Q: The target is an unannotated protein from Cryobacterium mannosilyticum, possibly just one domain of it.

Target: MRLLQRNKTHLLRGDRGGIALPNDGSLLGNLFESLVALTVRTAAQATGAHVAHLRTRNGDHEVDFIVEGDNGIVAFEVKLSGSIDDDDVKHLVWLRERLGGDLVDAVVITTGPTAYRRKDGIAVVPLALLGA

Starting nanobody, numbered sequentially: QVQLVESGGGLVQAGGSLRLSCAASGFSSRYKTMGWYRQAPGKEREFVAAIIWNADMEYYADSVKGRFTISRDNAKNTVYLQMNSLKPEDTAVYYCAVSDTALIASSSTVKYWGQGTQVTVSS

The predicted pose of the binder on its target:
Amino acid sequence: MRLLQRNKTHLLRGDRGGIALPNDGSLLGNLFESLVALTVRTAAQATGAHVAHLRTRNGDHEVDFIVEGDNGIVAFEVKLSGSIDDDDVKHLVWLRERLGGDLVDAVVITTGPTAYRRKDGIAVVPLALLGA
Amino acid sequence: QVQLVESGGGLVQAGGSLRLSCAASGFSSRYKTMGWYRQAPGKEREFVAAIIWNADMEYYADSVKGRFTISRDNAKNTVYLQMNSLKPEDTAVYYCAVSDTALIASSSTVKYWGQGTQVTVSS
Repeated sequence: MRLLQRNKTHLLRGDRGGIALPNDGSLLGNLFESLVALTVRTAAQATGAHVAHLRTRNGDHEVDFIVEGDNGIVAFEVKLSGSIDDDDVKHLVWLRERLGGDLVDAVVITTGPTAYRRKDGIAVVPLALLGA
Repeated sequence: QVQLVESGGGLVQAGGSLRLSCAASGFSSRYKTMGWYRQAPGKEREFVAAIIWNADMEYYADSVKGRFTISRDNAKNTVYLQMNSLKPEDTAVYYCAVSDTALIASSSTVKYWGQGTQVTVSS
């Protein structure tokens, strides 16, 4: 069963459906990140918030993107997975320590079915729930 | 109290480079973030890039990521924007901006603006 846009379905089927994209996680991850970024950018534009990309100069830490409203920043990481471990959120934890009260929330966007909050306070949100 | 003076704008061919400078006078340690906006004719000002001064962190808008690099010189209270691989759509007046917080990507969070410097990219 195909659950994605018809024109993109062959690119996301994986290796059993034929030759589409290399069947490694980095290429599929990049496509997933692009879809998440588009979804978030569309919602941010509708609400007057701004999307930006944040990194340290030395490259030790980076966050896929942030959304800045008038009163704070929400930081996002993106994972093509239904499960999240501590390594997946390490940069969000680092960012929270650095920004303090200017960071309102830190979120990992996943392919899982359920939204929940981790014990460390990081939110885990499926992409499907951002668009609704 | 704080005055921001931009320089380094000009006319450049597509694919070329320019380096903008913004010197701050009256700047103090209470200002946390310094960066750049731009405004093309008939459009609203849009965020370009910023650096959080005390945390050495850089922000970039999607449209300039990978092409522009922000940097600073603490001794001169100056921020720089290195603009590479310039495109005609980068044509705009570029404004220096300062914020009291880590927030700078919305114009409502900007505390002080510079006067602007024109960048024109011809094809």

Every structure and outcome here is a computed prediction, with nothing measured in a lab.

Step one makes I51L, E58Q and L103A. In the binder's CDR2, I51 has no steady contact, while E58 pairs backbones and forms a salt bridge with target R55. In CDR3, L103 lies against target E68, N71, G72, I73 and D102. Is this expected to enhance or reduce affinity?

A: Expected to reduce it, and no reliable pose emerges. Losing a charge pair and shortening a well-packed side chain could both contribute. The starting design remains the parent, the best so far, on which the next step builds.

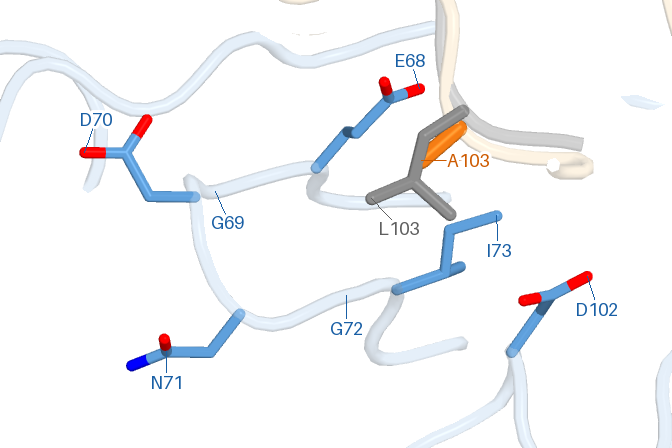
L103A beside target E68, I73 and D102, with the old side chain gray, the new one orange and target residues blue. Dashes in these pictures mark polar contacts in a single prediction; the text follows the consensus of the predictions, so the two can differ.

Q: Next come I51Y, Y59D, S108F and T109L. Binder Y59, in CDR2, rests on target L54 and I66. In CDR3, S108 and T109 graze target D70, and T109 also E68. Do you estimate that binding improves, suffers or holds?

A: It likely suffers badly, so the parent stays. The pose is uncertain. Aspartate seems a poor match for two hydrophobic target residues, but the other mutations may share the blame.

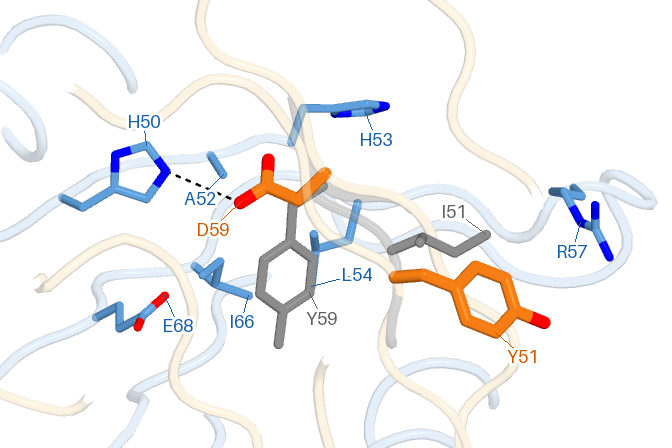
Y59D and I51Y with target A52, L54 and I66.

Q: Binder A102, in CDR3, touches the target's D102 and hydrogen-bonds to it through the backbone. Does A102R bind more tightly or more loosely?

A: Neither; it is predicted to bind about as well, and is not kept. Arginine forms a salt bridge with target D102 and a hydrogen bond to the backbone of target R98. These may only offset the lost backbone bond and the cost of ordering a long side chain.

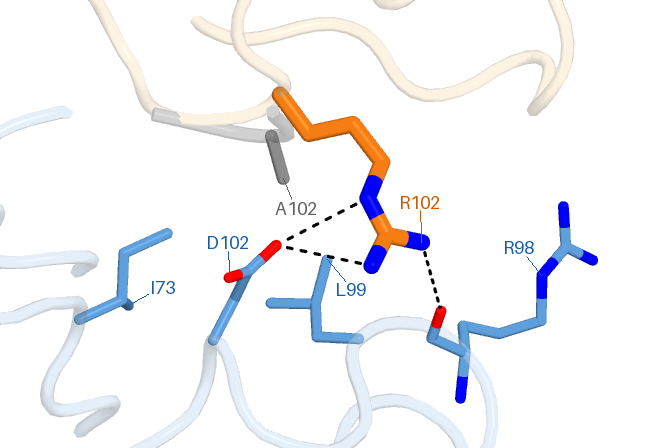
A102R with target R98, L99 and D102.

Q: Binder D56, in CDR2, has a backbone pairing and a salt bridge with target R57. L103 sits against the target's E68 to I73 stretch, which S108 and T109 only skim. How is binding affected by D56E, L103V, S108A and T109V?

A: Negatively, in the prediction, and all are dropped. With no dependable pose, the cause is unclear. Valine may be too short to make leucine's contacts at 103.

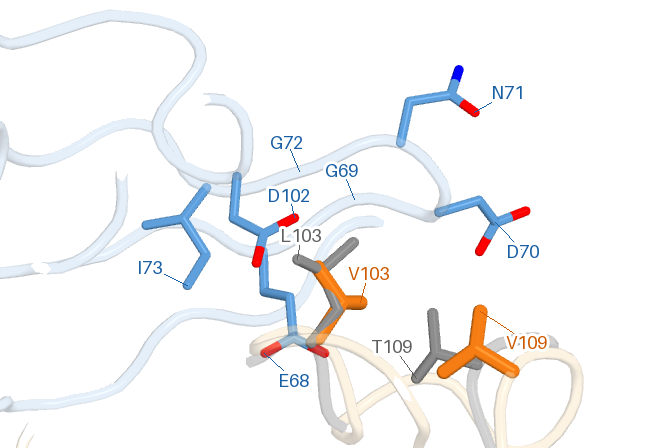
L103V and T109V near target E68, D70 and I73.

Q: Binder T109 only brushes target E68 and D70. Does T109K weaken the interaction?

A: No, the predicted interaction tightens, and this becomes the parent. Lysine lies against target D70 and hydrogen-bonds to its backbone. A long, positive side chain plausibly suits this acidic loop, which threonine hardly reaches.

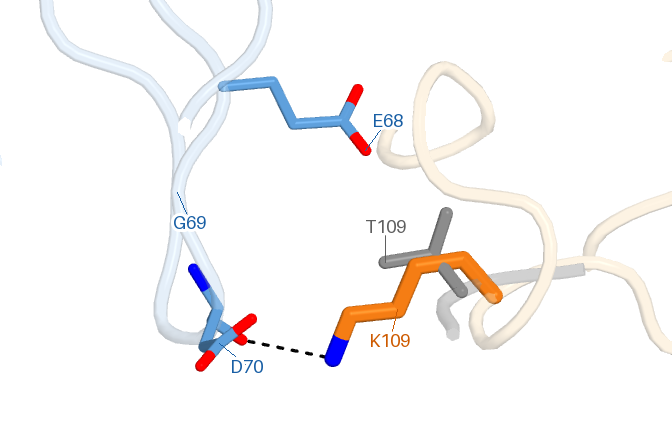
T109K beside target E68, G69 and D70.

Q: Now take D56V, A102Y and L103V. Binder D56 pairs with target R57, A102 bonds to target D102, and L103 contacts target E68, G72, I73 and D102. Is the expected effect enhancing or reducing?

A: Strongly reducing, with no convincing pose, so the parent stands. Removing a salt bridge while reshaping adjacent CDR3 residues may disturb both loops at once.

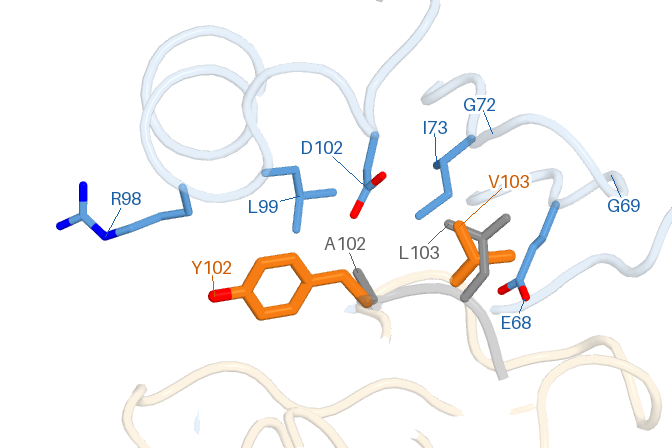
L103V and A102Y with target E68, I73, L99 and D102.

Q: Binder E58 forms its salt bridge with target R55, while in CDR3 T101 grazes target D102 and A102 bonds to it. What is your estimate for E58Q, T101Y and A102K?

A: They likely impair binding and are discarded. Q58 keeps the backbone pairing but loses the salt bridge, and Y101 finds no steady partner. K102 touches target L99 and forms a salt bridge with target D102, while binder K32 loses its own bridge to that residue. The new charge pair may therefore just replace an old one.

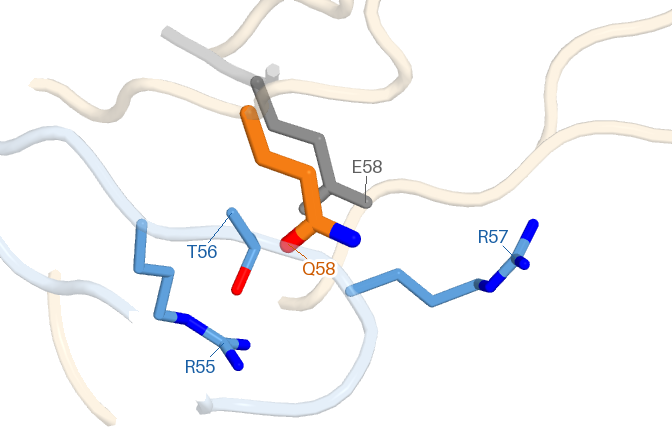
E58Q beside target R55, T56 and R57.

Q: The next step combines E58R, Y59F, A102L and S106L. Binder E58 pairs with target R55, Y59 rests on target L54, I66 and I73, and A102 bonds to target D102. S106, in CDR3, has a backbone hydrogen bond to target E68. Tighter or looser?

A: Tighter, by prediction, making this the new parent. F59 still covers target L54 and I66, L102 reaches target L99, and L106 keeps the backbone bond while nestling against target H50, E68 and G69. R58 retains the backbone pairing but puts a positive charge near target R57, and binder D56 and K32 lose their salt bridges. Added nonpolar packing probably outweighs those costs, though no single mutation can take the credit.

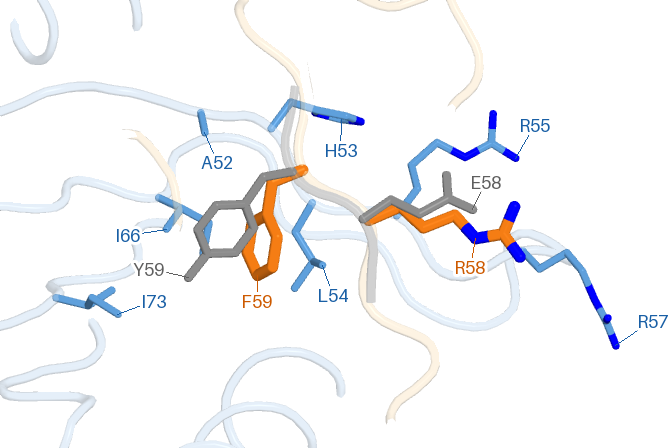
E58R and Y59F with target L54, R55, R57 and I66.

Q: In this parent, D56 contacts target T56 and R57, F59 covers target L54 and I66, L103 now only grazes target E68, and L106 lies on target H50, E68 and G69. How do D56S, F59W, L103V and L106I affect binding?

A: Very negatively, as modelled, and none is kept. No trustworthy pose results. Tryptophan may be too large, and valine and isoleucine, which branch close to the backbone, may fit CDR3 poorly.

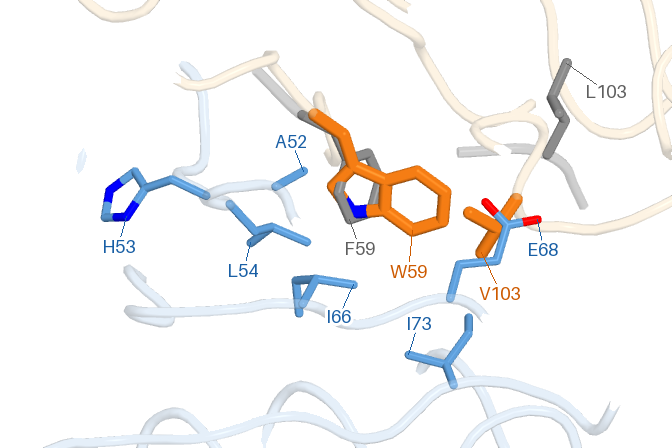
F59W and L103V with target L54, I66, E68 and I73.

Q: Binder K109 now makes only glancing contact with target E68 and G69. Does K109G weaken the interaction?

A: Yes, the predicted interaction weakens greatly and the pose becomes unreliable, so lysine stays. Such light contacts do not explain the loss. Lysine may offer general attraction to the acidic loop, or glycine may make CDR3 too flexible.

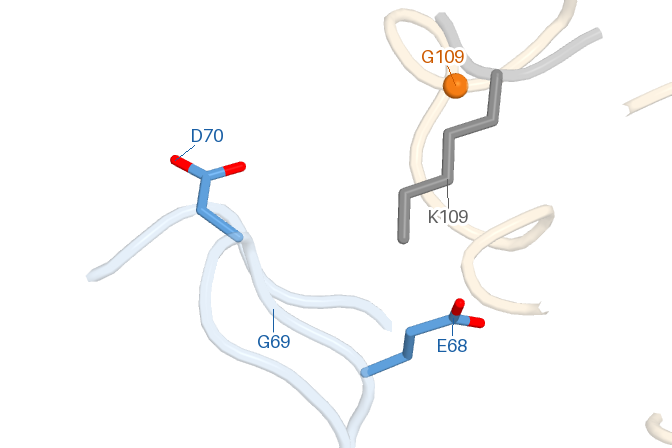
K109G near target E68, G69 and D70.

Q: Consider F59Y, L102T, I104T and L106F. Binder F59 covers target L54 and I66, and L102 touches target L99 and D102. I104, in CDR3, rests on target E68 and I73, and L106 on target H50, E68 and G69; both bond to E68 through their backbones. Should affinity be enhanced or reduced?

A: It is expected to be sharply reduced, leaving the parent in place. No pose is well defined. The threonines remove hydrophobic surface, and a rigid ring may crowd position 106.

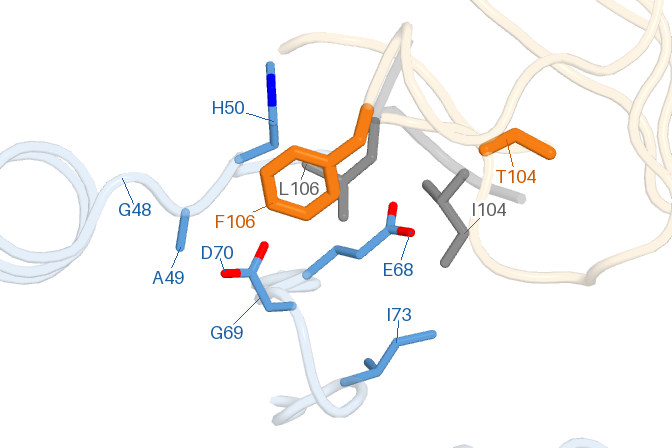
L106F and I104T with target H50, E68 and I73.

Q: Then come D56P, F59R, A105N and L106Y. Binder D56 contacts target T56 and R57, and F59 target L54 and I66. In CDR3, A105 and L106 both touch target H50 and make backbone bonds to target E68. Do you estimate improvement, impairment or no change?

A: Likely severe impairment, without a credible pose, so all are dropped. Proline restricts the backbone, arginine brings charge to a hydrophobic patch, and the larger CDR3 residues could obstruct the bonds to E68. Any of these might be responsible.

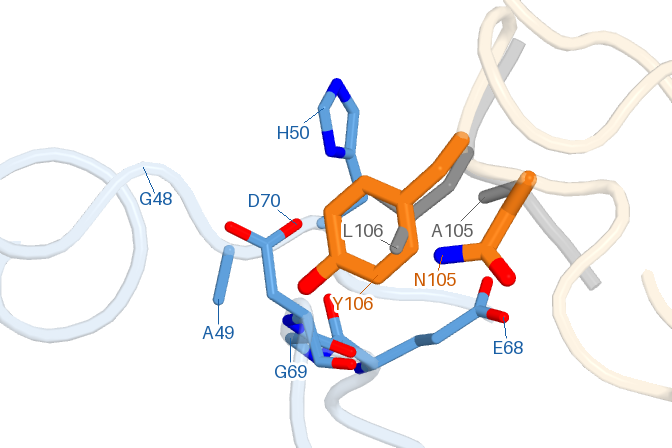
L106Y and A105N, overlaid on the parent's pose, near target H50, E68 and G69.

Q: Binder R58 pairs backbones with target R55 and lies close to the like-charged target R57. Does R58P bind more tightly or more loosely?

A: Far more loosely, the prediction says, and it is rejected. There is no reliable pose to inspect, but proline lacks the amide hydrogen and extended flexibility that strand pairing uses. Glutamate, glutamine and arginine can all keep that pairing, which suggests the backbone matters more here than the charge.

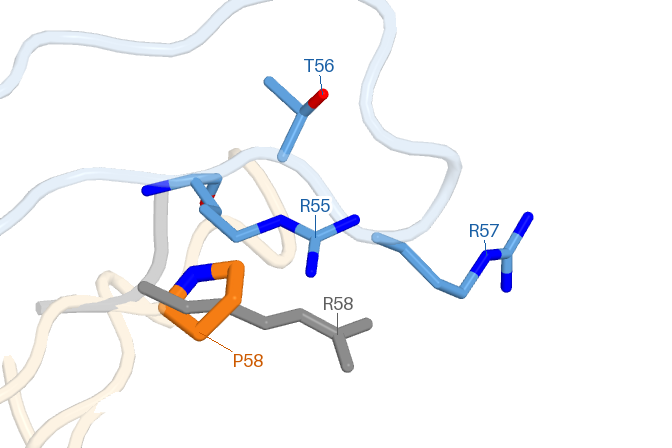
R58P, overlaid on the parent's pose, beside target R55 and R57.

Q: How is binding affected by R58E, L103R and L106M? Binder R58 sits by target R55 and R57, L103 skims target E68, and L106 contacts target H50, E68 and G69.

A: Positively, in the prediction, giving a new parent. E58 restores the salt bridge to target R55. R103 forms one with target E68, hydrogen-bonds to the backbone of target G69, and touches target G72 and D102. M106 stays against E68 and G69, while binder D56 loses its contacts. Better charge matching in both loops is a plausible reason, though the mutations are not tested separately.

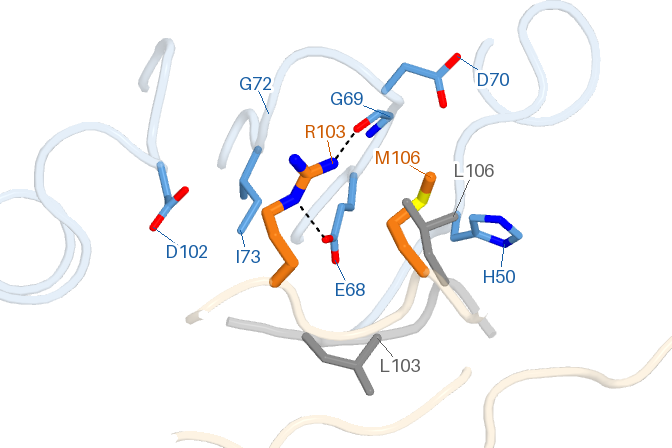
L103R and L106M with target E68, G69, G72 and D102.

Q: Binder D100, in CDR3, has no steady contact with the target. Does D100R weaken the interaction?

A: Yes, it is predicted to, so aspartate stays. Arginine finds no partner either, although binder R103 gains contact with target I73 and M106 with target H50. The contacts do not account for the loss; D100 may help shape the loop.

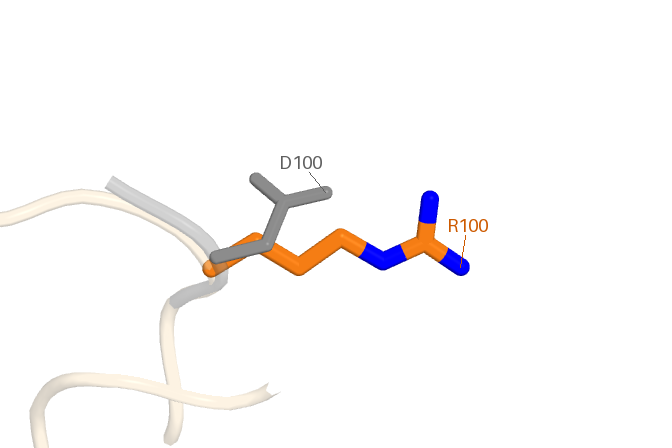
D100R, with no target residue near enough to be drawn.

Q: Binder F59 rests on target L54 and I66. Is F59Y expected to enhance or reduce affinity?

A: Expected to reduce it, so phenylalanine is retained. Tyrosine touches the same residues, but binder D62 loses its packing on target R41 and its hydrogen bond to target H53, and I104 loses its backbone bond to target E68. Binder A105 and M106 gain some contact. The hydroxyl may sit poorly at this hydrophobic patch and nudge the binder.

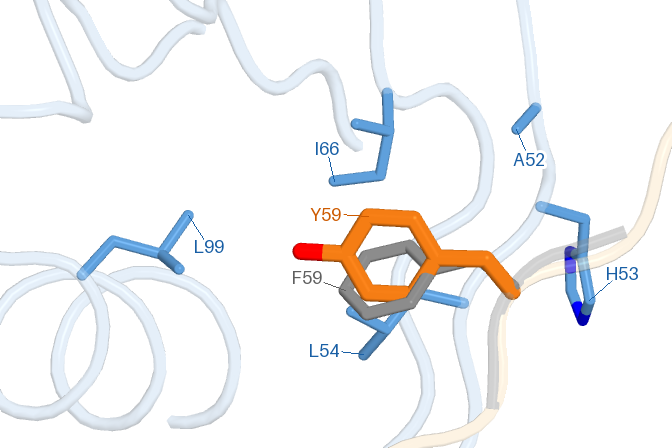
F59Y with target A52, L54 and I66.

Q: Which design is best overall, and what does this target want from a binder?

A: The best comes from the R58E, L103R and L106M step. It differs from the start by Y59F, A102L, L103R, S106M and T109K, and is predicted to bind far better, with a confidently modelled interface.

Final nanobody: QVQLVESGGGLVQAGGSLRLSCAASGFSSRYKTMGWYRQAPGKEREFVAAIIWNADMEFYADSVKGRFTISRDNAKNTVYLQMNSLKPEDTAVYYCAVSDTLRIAMSSKVKYWGQGTQVTVSS

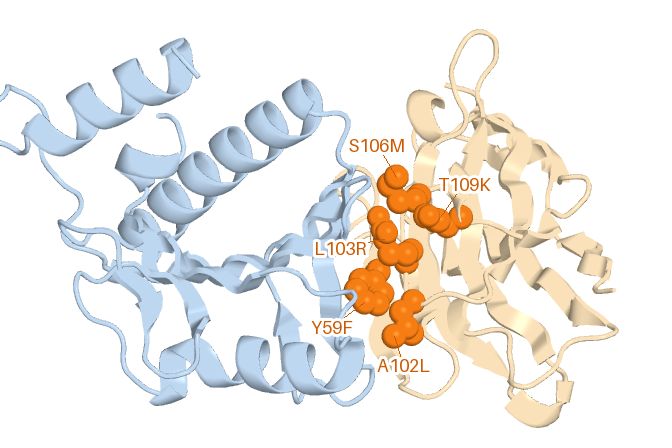
The whole final complex, with the target pale blue, the binder pale orange and side chains that differ from the start as orange spheres.

The predictions favor a binder whose backbone pairs with the target's H53 to R55 strand through E58 and framework Y60, with E58 also matching the charge of R55. Framework D62 meets target R41 and H53, and K65 rests on H53. Nonpolar side chains suit the neighboring surface: binder M57 against target L54, W94 and R98, F59 against L54 and I66, and L102 against L99.

At the target's acidic E68 to D70 stretch, they favor backbone bonds from binder I104 and A105, leucine or methionine at 106, arginine at 103, and lysine at 109, even though that lysine ends up without a firm contact.

They disfavor proline at binder position 58, tyrosine at 59, arginine at 100 and glycine at 109, while arginine at 102 brings no gain over alanine. Short side chains at 103, charged ones at 59 and aromatic ones at 106 appear only in combinations predicted to bind worse, so they are suspect but not individually to blame.